# Fitting a nanobody to a bacterial phospholipase

How do you cover a greasy patch of protein while satisfying the charges around it? That was the problem posed by this site on a phospholipase from Streptosporangiales, where valines and leucines lay alongside arginines, a histidine and a glutamate.

Here was our target: MTEPATDASGPGTVVMELGPDVGALVLYTPADLDGAEIEISNDDHPGGQRTHSRVRPRHLPGATSYAAVYPGLPAGRYTIWRDRGTPAATVAVAGGRVTSCRWPE

And here was the starting nanobody: QVQLVESGGGLVQAGGSLRLSCAASRYISSGDTMAWFRRAPGKEREFVAAISISGGSTYYADSVKGRFTISRDHAKNTVSLQMNSLRPEDTAVYYCAIAEEGTRLFFEALFDYWGQGTRVTVSA

This is the structural model for those sequences.
Amino acid sequence: MTEPATDASGPGTVVMELGPDVGALVLYTPADLDGAEIEISNDDHPGGQRTHSRVRPRHLPGATSYAAVYPGLPAGRYTIWRDRGTPAATVAVAGGRVTSCRWPE
Amino acid sequence: QVQLVESGGGLVQAGGSLRLSCAASRYISSGDTMAWFRRAPGKEREFVAAISISGGSTYYADSVKGRFTISRDHAKNTVSLQMNSLRPEDTAVYYCAIAEEGTRLFFEALFDYWGQGTRVTVSA
């Protein structure tokens, strides 16, 4: 499994909901994943309950992008799942920040 | 689907004021959060201000607190941004955006629909 390209949070400034130990993840996907529920799991708790989010369109000026957003994640490394048993990628989530990454193709 | 149209941008001298408006193509309901973002030349889009429609709560980036006021006009189905004491650093394209499920985490990926933007230029 390859690490996806990631981008540390840009100035889509996060206001007041993130603490030093809590971050957010934005997972950008191709359009064909619109509506998909994508699960992630914290690598420090691999048997724990997975967190999921649905891919939704984002209708920016001149473009539509597709993303799943996970807004309140304990800082740590996360596995992004292709299905219940198949990992697709891993990503590090930093506290106090929004991490962006792209779905691996 | 929601269309948002911003207006009120222009050229203004530092220390001056502008009022931006954002008109929505449907009624703005209690579940919505509306926000203004801006993009300065060569920079990424950043949060400016938001209003939670149900509670009427307002939120501001630190850089604009005390100078900018976001408000809603129920009669006109619009959200406005009053910008006072403008500085050259406020020069940007300002975008209106709506999050249909409400949010207090104000970054661009949580907002479903966006306007095309209105340019504000603040001269020294």

It reached the target mainly through its CDR3 loop. A script chose each round's edits and applied them to the current lead, the best design so far. Every complex was modeled, so structures and binding outcomes alike were predictions, not measurements. Edited residues always belong to the binder, and numbering runs sequentially along each chain, not by an antibody scheme.

## Round 1: S52R+G55S

We began in CDR2, where neither S52 nor G55 kept contact with the target. As a variant of the current lead, S52R+G55S was predicted to be about equally effective. The new residues made no lasting contact either, which probably explains the tie, and the starting design stayed.

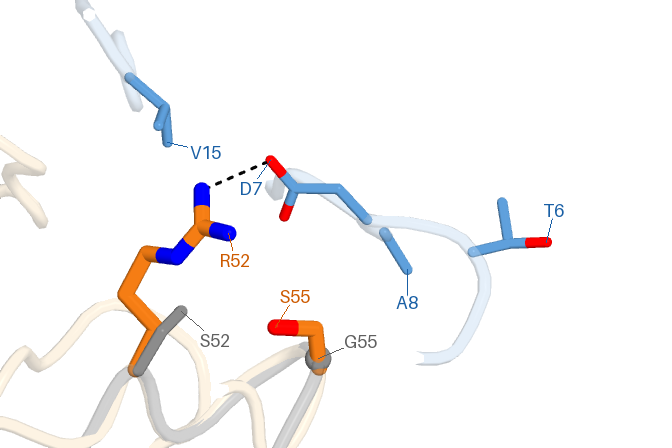
S52R+G55S overlaid near target T6, D7, A8 and V15, with old side chains gray, new ones orange and target residues blue. These views use one predicted model apiece and draw its polar contacts as dashes; some don't hold up in repeat predictions, and the text doesn't count them.

## Round 2: F106H+D112K

In CDR3, F106 rested on target V15, while D112 formed salt bridges with target R56 and R58 and a backbone hydrogen bond with target H59. The variant's predicted affinity was lower than the current lead's. It had no reliable pose, but lysine facing arginines would plausibly be repelled.

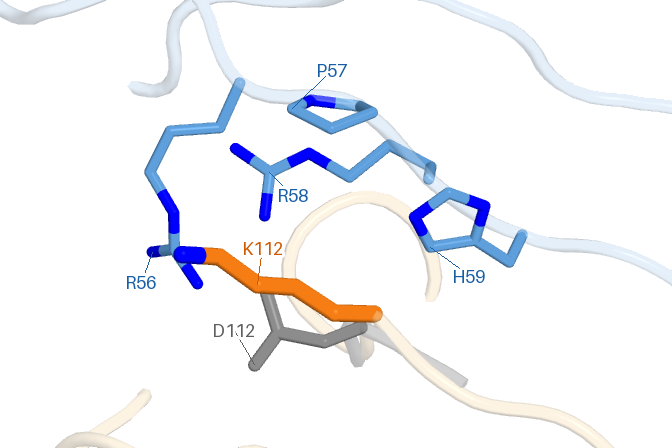
D112K overlaid on the earlier pose, beside target R56, R58 and H59.

## Round 3: R104Q+Y113V

R104 formed a salt bridge with target E17, and Y113 lay against target H59. Taken together, the edits appeared to disfavor predicted binding. A charge and a ring went at once, and without a dependable pose we could blame neither individually.

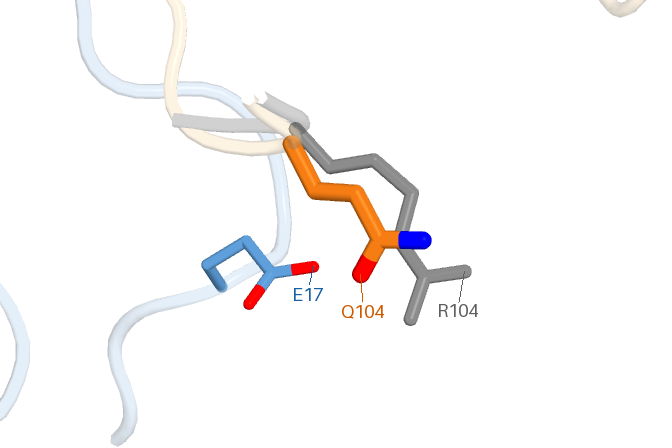
R104Q overlaid on the earlier pose, beside target E17.

## Round 4: F111D+Y113A

These edits removed two CDR3 rings: F111, which grazed target R58, and Y113, on target H59. The variant was predicted to bind less strongly than the current lead. Its placement was uncertain; perhaps F111 had helped support the loop.

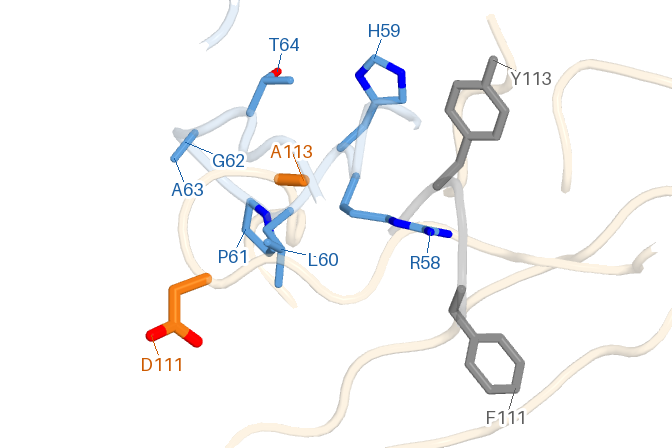
F111D+Y113A overlaid on the earlier pose, along target R58 through T64.

## Round 5: S52R+L110F

S52 had no steady partner, while L110 in CDR3 touched target V69. This variant was a stronger predicted binder and became the current lead. R52 remained unengaged, but F110 reached both V26 and V69 on the target. The broader ring probably covered those hydrophobic strand residues better, although L110F was never tested alone.

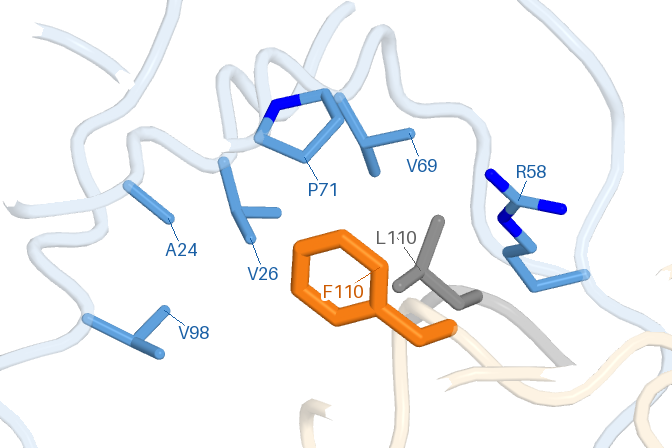
L110F among target A24, V26, V69 and P71.

## Round 6: R104T+F106L

In the new lead, R104 leaned on target E17 and F106 on target V14. Computed affinity was lower after these edits. T104 still touched E17, and L106 met target V14 and M16, adding a backbone hydrogen bond to V14. Those contacts did not explain the decline.

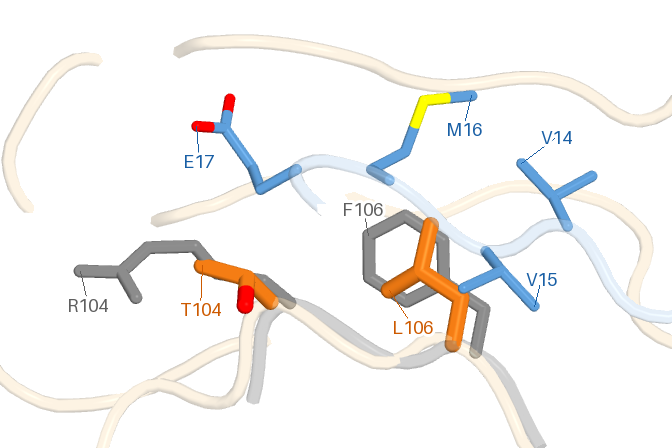
R104T+F106L beside target V14 through E17.

## Round 7: F111I+Y113P

Again F111 brushed target R58, and Y113 rested on target H59. As a pair, the edits appeared to disfavor modeled binding strongly. No trustworthy pose emerged. Proline restricts the backbone, so it may have disturbed the neighboring hydrogen bonds to target H59.

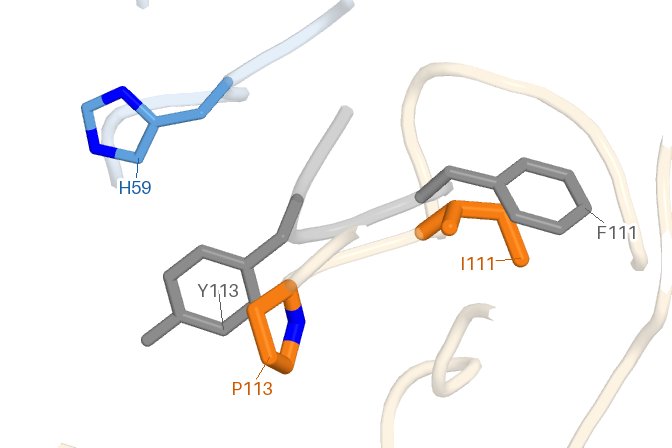
F111I+Y113P near target H59.

## Round 8: L105M+F106V

L105 sat against target L18 and P71, and F106 against target V14. The variant was expected to bind less strongly than the current lead. M105 touched target V15, L18, A24 and V98, V106 made the contacts L106 had made, and binder R52 paired with target E17. Losing target P71 may have mattered; extra contacts evidently guaranteed nothing.

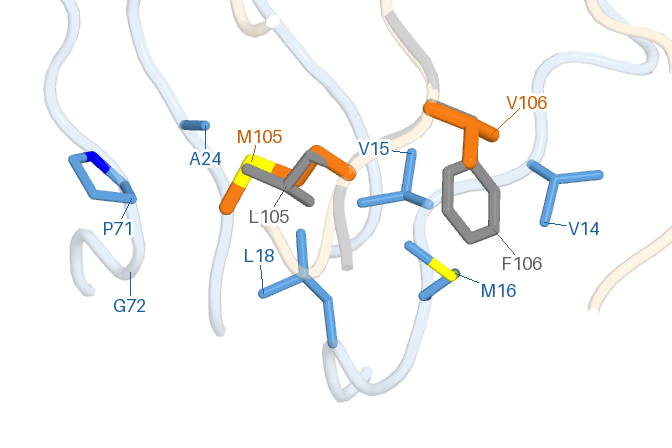
L105M+F106V among target V14, M16, L18, A24 and P71.

## Round 9: Y59T+L105Y+F111Y

The binder's Y59, in CDR2, touched target V14; L105 met target L18 and P71; and F111 skimmed target R58. This variant was a far weaker predicted binder than the current lead. It could not be placed confidently, though tyrosine may have been too bulky at 105.

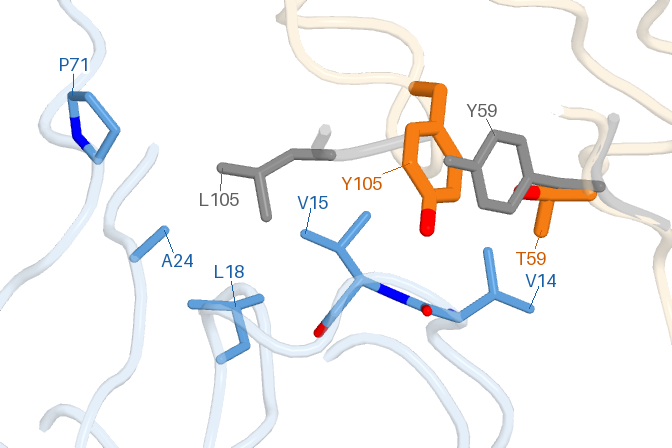
Y59T+L105Y overlaid on the earlier pose, near target V14, L18 and P71.

## Round 10: Y59F+Y113D

Two tyrosines changed: Y59, on target V14, and Y113, on target H59. Predicted affinity was higher, and both edits joined the current lead. F59 now lay on target M16, D113 hydrogen-bonded to target H59, and binder Q1 also met that histidine. Aspartate plausibly suited this arginine-bearing stretch of the target, but either edit could have contributed.

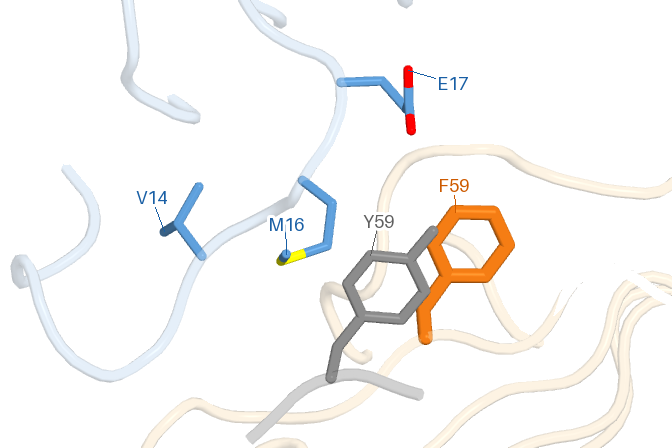
Y59F beside target V14, M16 and E17.

## Round 11: E101Y+F110I

E101 in CDR3 no longer had a steady partner, while F110 covered target V26 and V69. Together, the edits appeared to disfavor computed binding. Y101 only grazed target R56, and I110 scarcely reached V69. Binder F107 gained target A24 and V69, and binder E108 gained target L60, but that seemingly could not replace the ring.

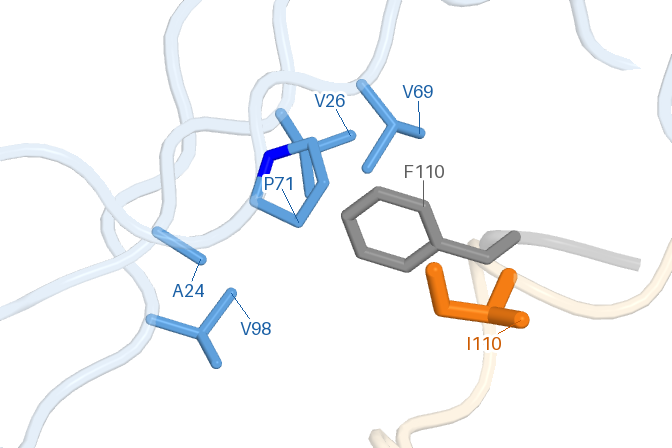
F110I among target A24, V26, V69 and P71.

## Round 12: F107L+D112Y

F107 touched target S9, V26 and V98, and D112 bridged target R56 and R58. The variant was modeled as binding less strongly than the current lead. L107 met target A8, T13 and V98, leaving V26. Y112 lay on R56 and kept the backbone bond to target H59. Losing its salt bridges probably hurt, even though binder E100 picked up R56.

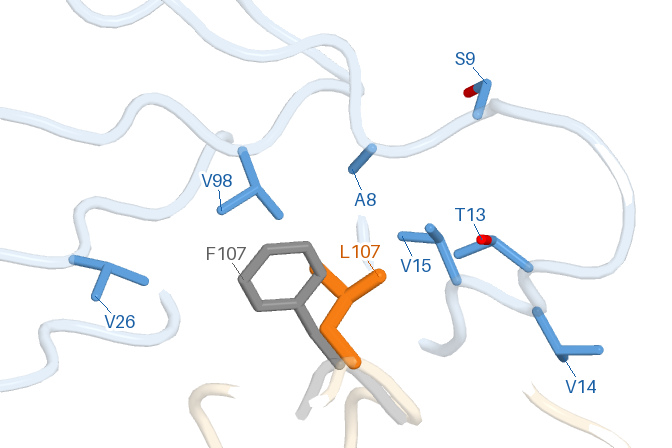
F107L among target A8, S9, T13, V26 and V98.

## Round 13: F110P+D113E

F110 lay across target V26 and V69, and D113 hydrogen-bonded to target H59. As a variant of the current lead, this was a much weaker predicted binder. Its pose was unresolved. Proline, removing the aromatic ring and constraining the loop, seemed the likelier cause.

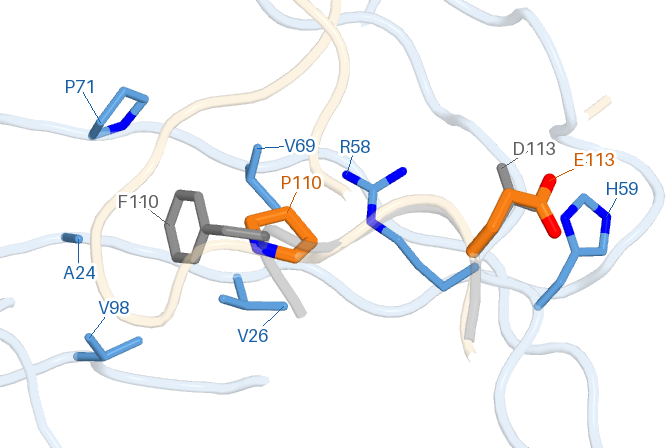
F110P+D113E overlaid on the earlier pose, near target V26, H59 and V69.

## Round 14: L105F+D113H

L105 nestled among target V15, L18 and P71, while D113 held target H59. Expected affinity fell below the current lead's. The pose shifted: F105 met target G23, A24, P71 and V98, and H113 had no steady partner. Despite gains elsewhere, binder D112 lost target R56 and binder A109 lost its hydrogen bond to target R58. The larger residue at 105 may have displaced the loop.

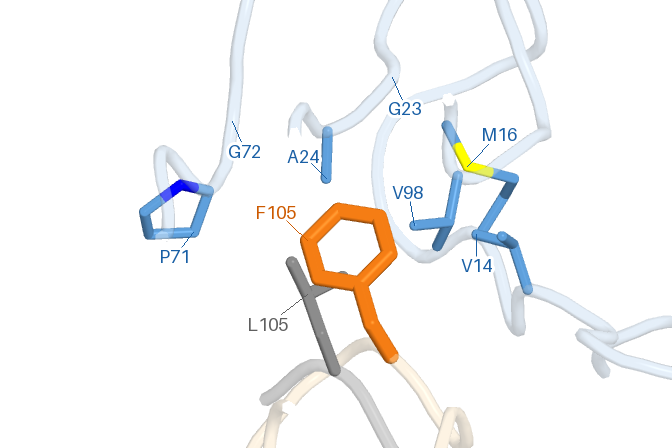
L105F among target G23, A24, P71 and V98.

## Round 15: D112K+D113Y

D112 paired with target R56 and R58, and both aspartates hydrogen-bonded to target H59. Taken jointly, the edits appeared to disfavor predicted binding heavily. K112 merely brushed H59, Y113 kept no contact, and binder W114 lost its backbone bond to H59. Reversing the charge beside the arginines probably loosened this whole edge.

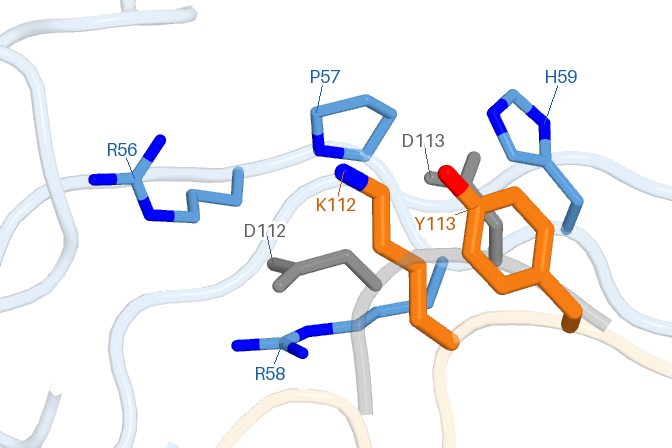
D112K+D113Y beside target R56 through H59.

## Round 16: R52S+D113Y

These edits restored two starting residues, replacing the unengaged R52 and the D113 that bonded to target H59. The variant was predicted to bind less strongly than the current lead. S52 stayed unengaged, Y113 rested on H59 without the hydrogen bond, and binder Q1 lost its contact there. That suggested, without proving, that the aspartate mattered.

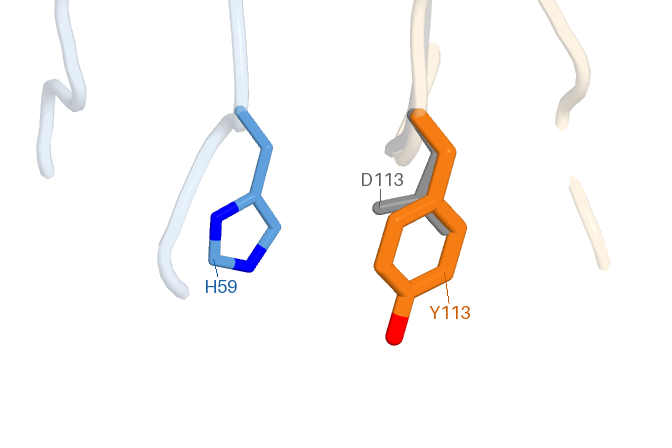
D113Y beside target H59.

## Round 17: F106R+F111L+D113K

F106 now touched target M16, F111 grazed target R58, and D113 bonded to target H59. This variant was a far weaker computed binder than the current lead. No credible pose resulted; added positive charges plausibly suited neither the hydrophobic patch nor the target's arginines.

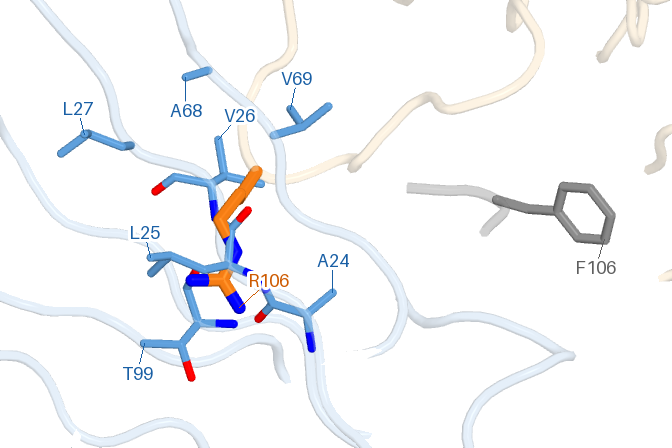
F106R overlaid on the earlier pose, near target A24, V26 and V69.

## Round 18: T103S+R104G+L105V

In CDR3, T103 had no steady contact, R104 formed a salt bridge with target E17, and L105 touched target V15, L18 and P71. Predicted affinity was higher, and the variant became the current lead.

S103 reached target P71, V105 met target A24 and P71, and G104 only skimmed target M16 and E17. Binder R52 took over the E17 salt bridge, with F59 alongside, and binder E108 met target L60, although D112 and W114 lost their backbone bonds to target H59. Three smaller residues may together have let the loop settle differently.

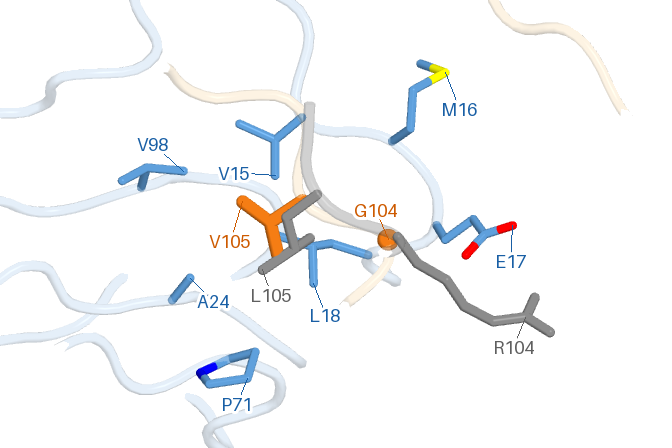
R104G+L105V near target M16, E17, A24 and P71.

## What the target asked of a binder

The overall best design carried S52R+Y59F+T103S+R104G+L105V+L110F+Y113D. Its predicted binding was far better than the starting nanobody's, with moderate confidence in the modeled interface.

Here was its sequence: QVQLVESGGGLVQAGGSLRLSCAASRYISSGDTMAWFRRAPGKEREFVAAIRISGGSTFYADSVKGRFTISRDHAKNTVSLQMNSLRPEDTAVYYCAIAEEGSGVFFEAFFDDWGQGTRVTVSA

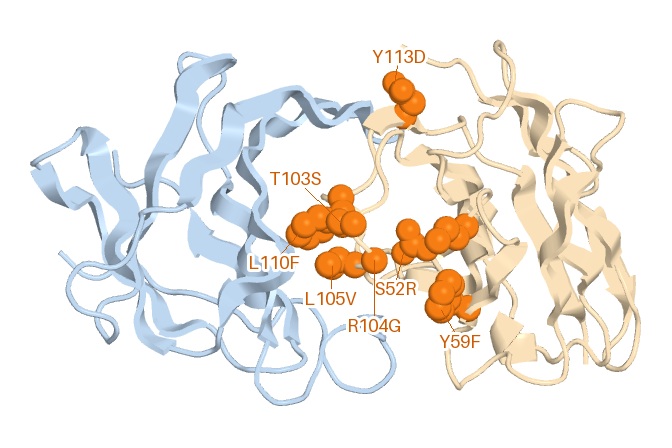
The whole final complex, with the target pale blue, the binder pale orange and side chains changed from the start as orange spheres.

So what should you take away? The predictions favored aromatic rings at binder 107 and 110, covering target V26, V69 and V98. They favored aspartate at 112, facing target R56 and R58, and more tentatively at 113. Small residues at 103 through 105 did well as a group near target P71, with binder R52 and F59 attending to target E17. Framework R45, Y95 and W114 lay against target P61.

Because edits always came in groups, these preferences remained inferences. Still, the predictions went against larger side chains at 105, replacing F106 or F111, proline at 110 or 113, and positive charge at 112 or 113, beside the target's arginines.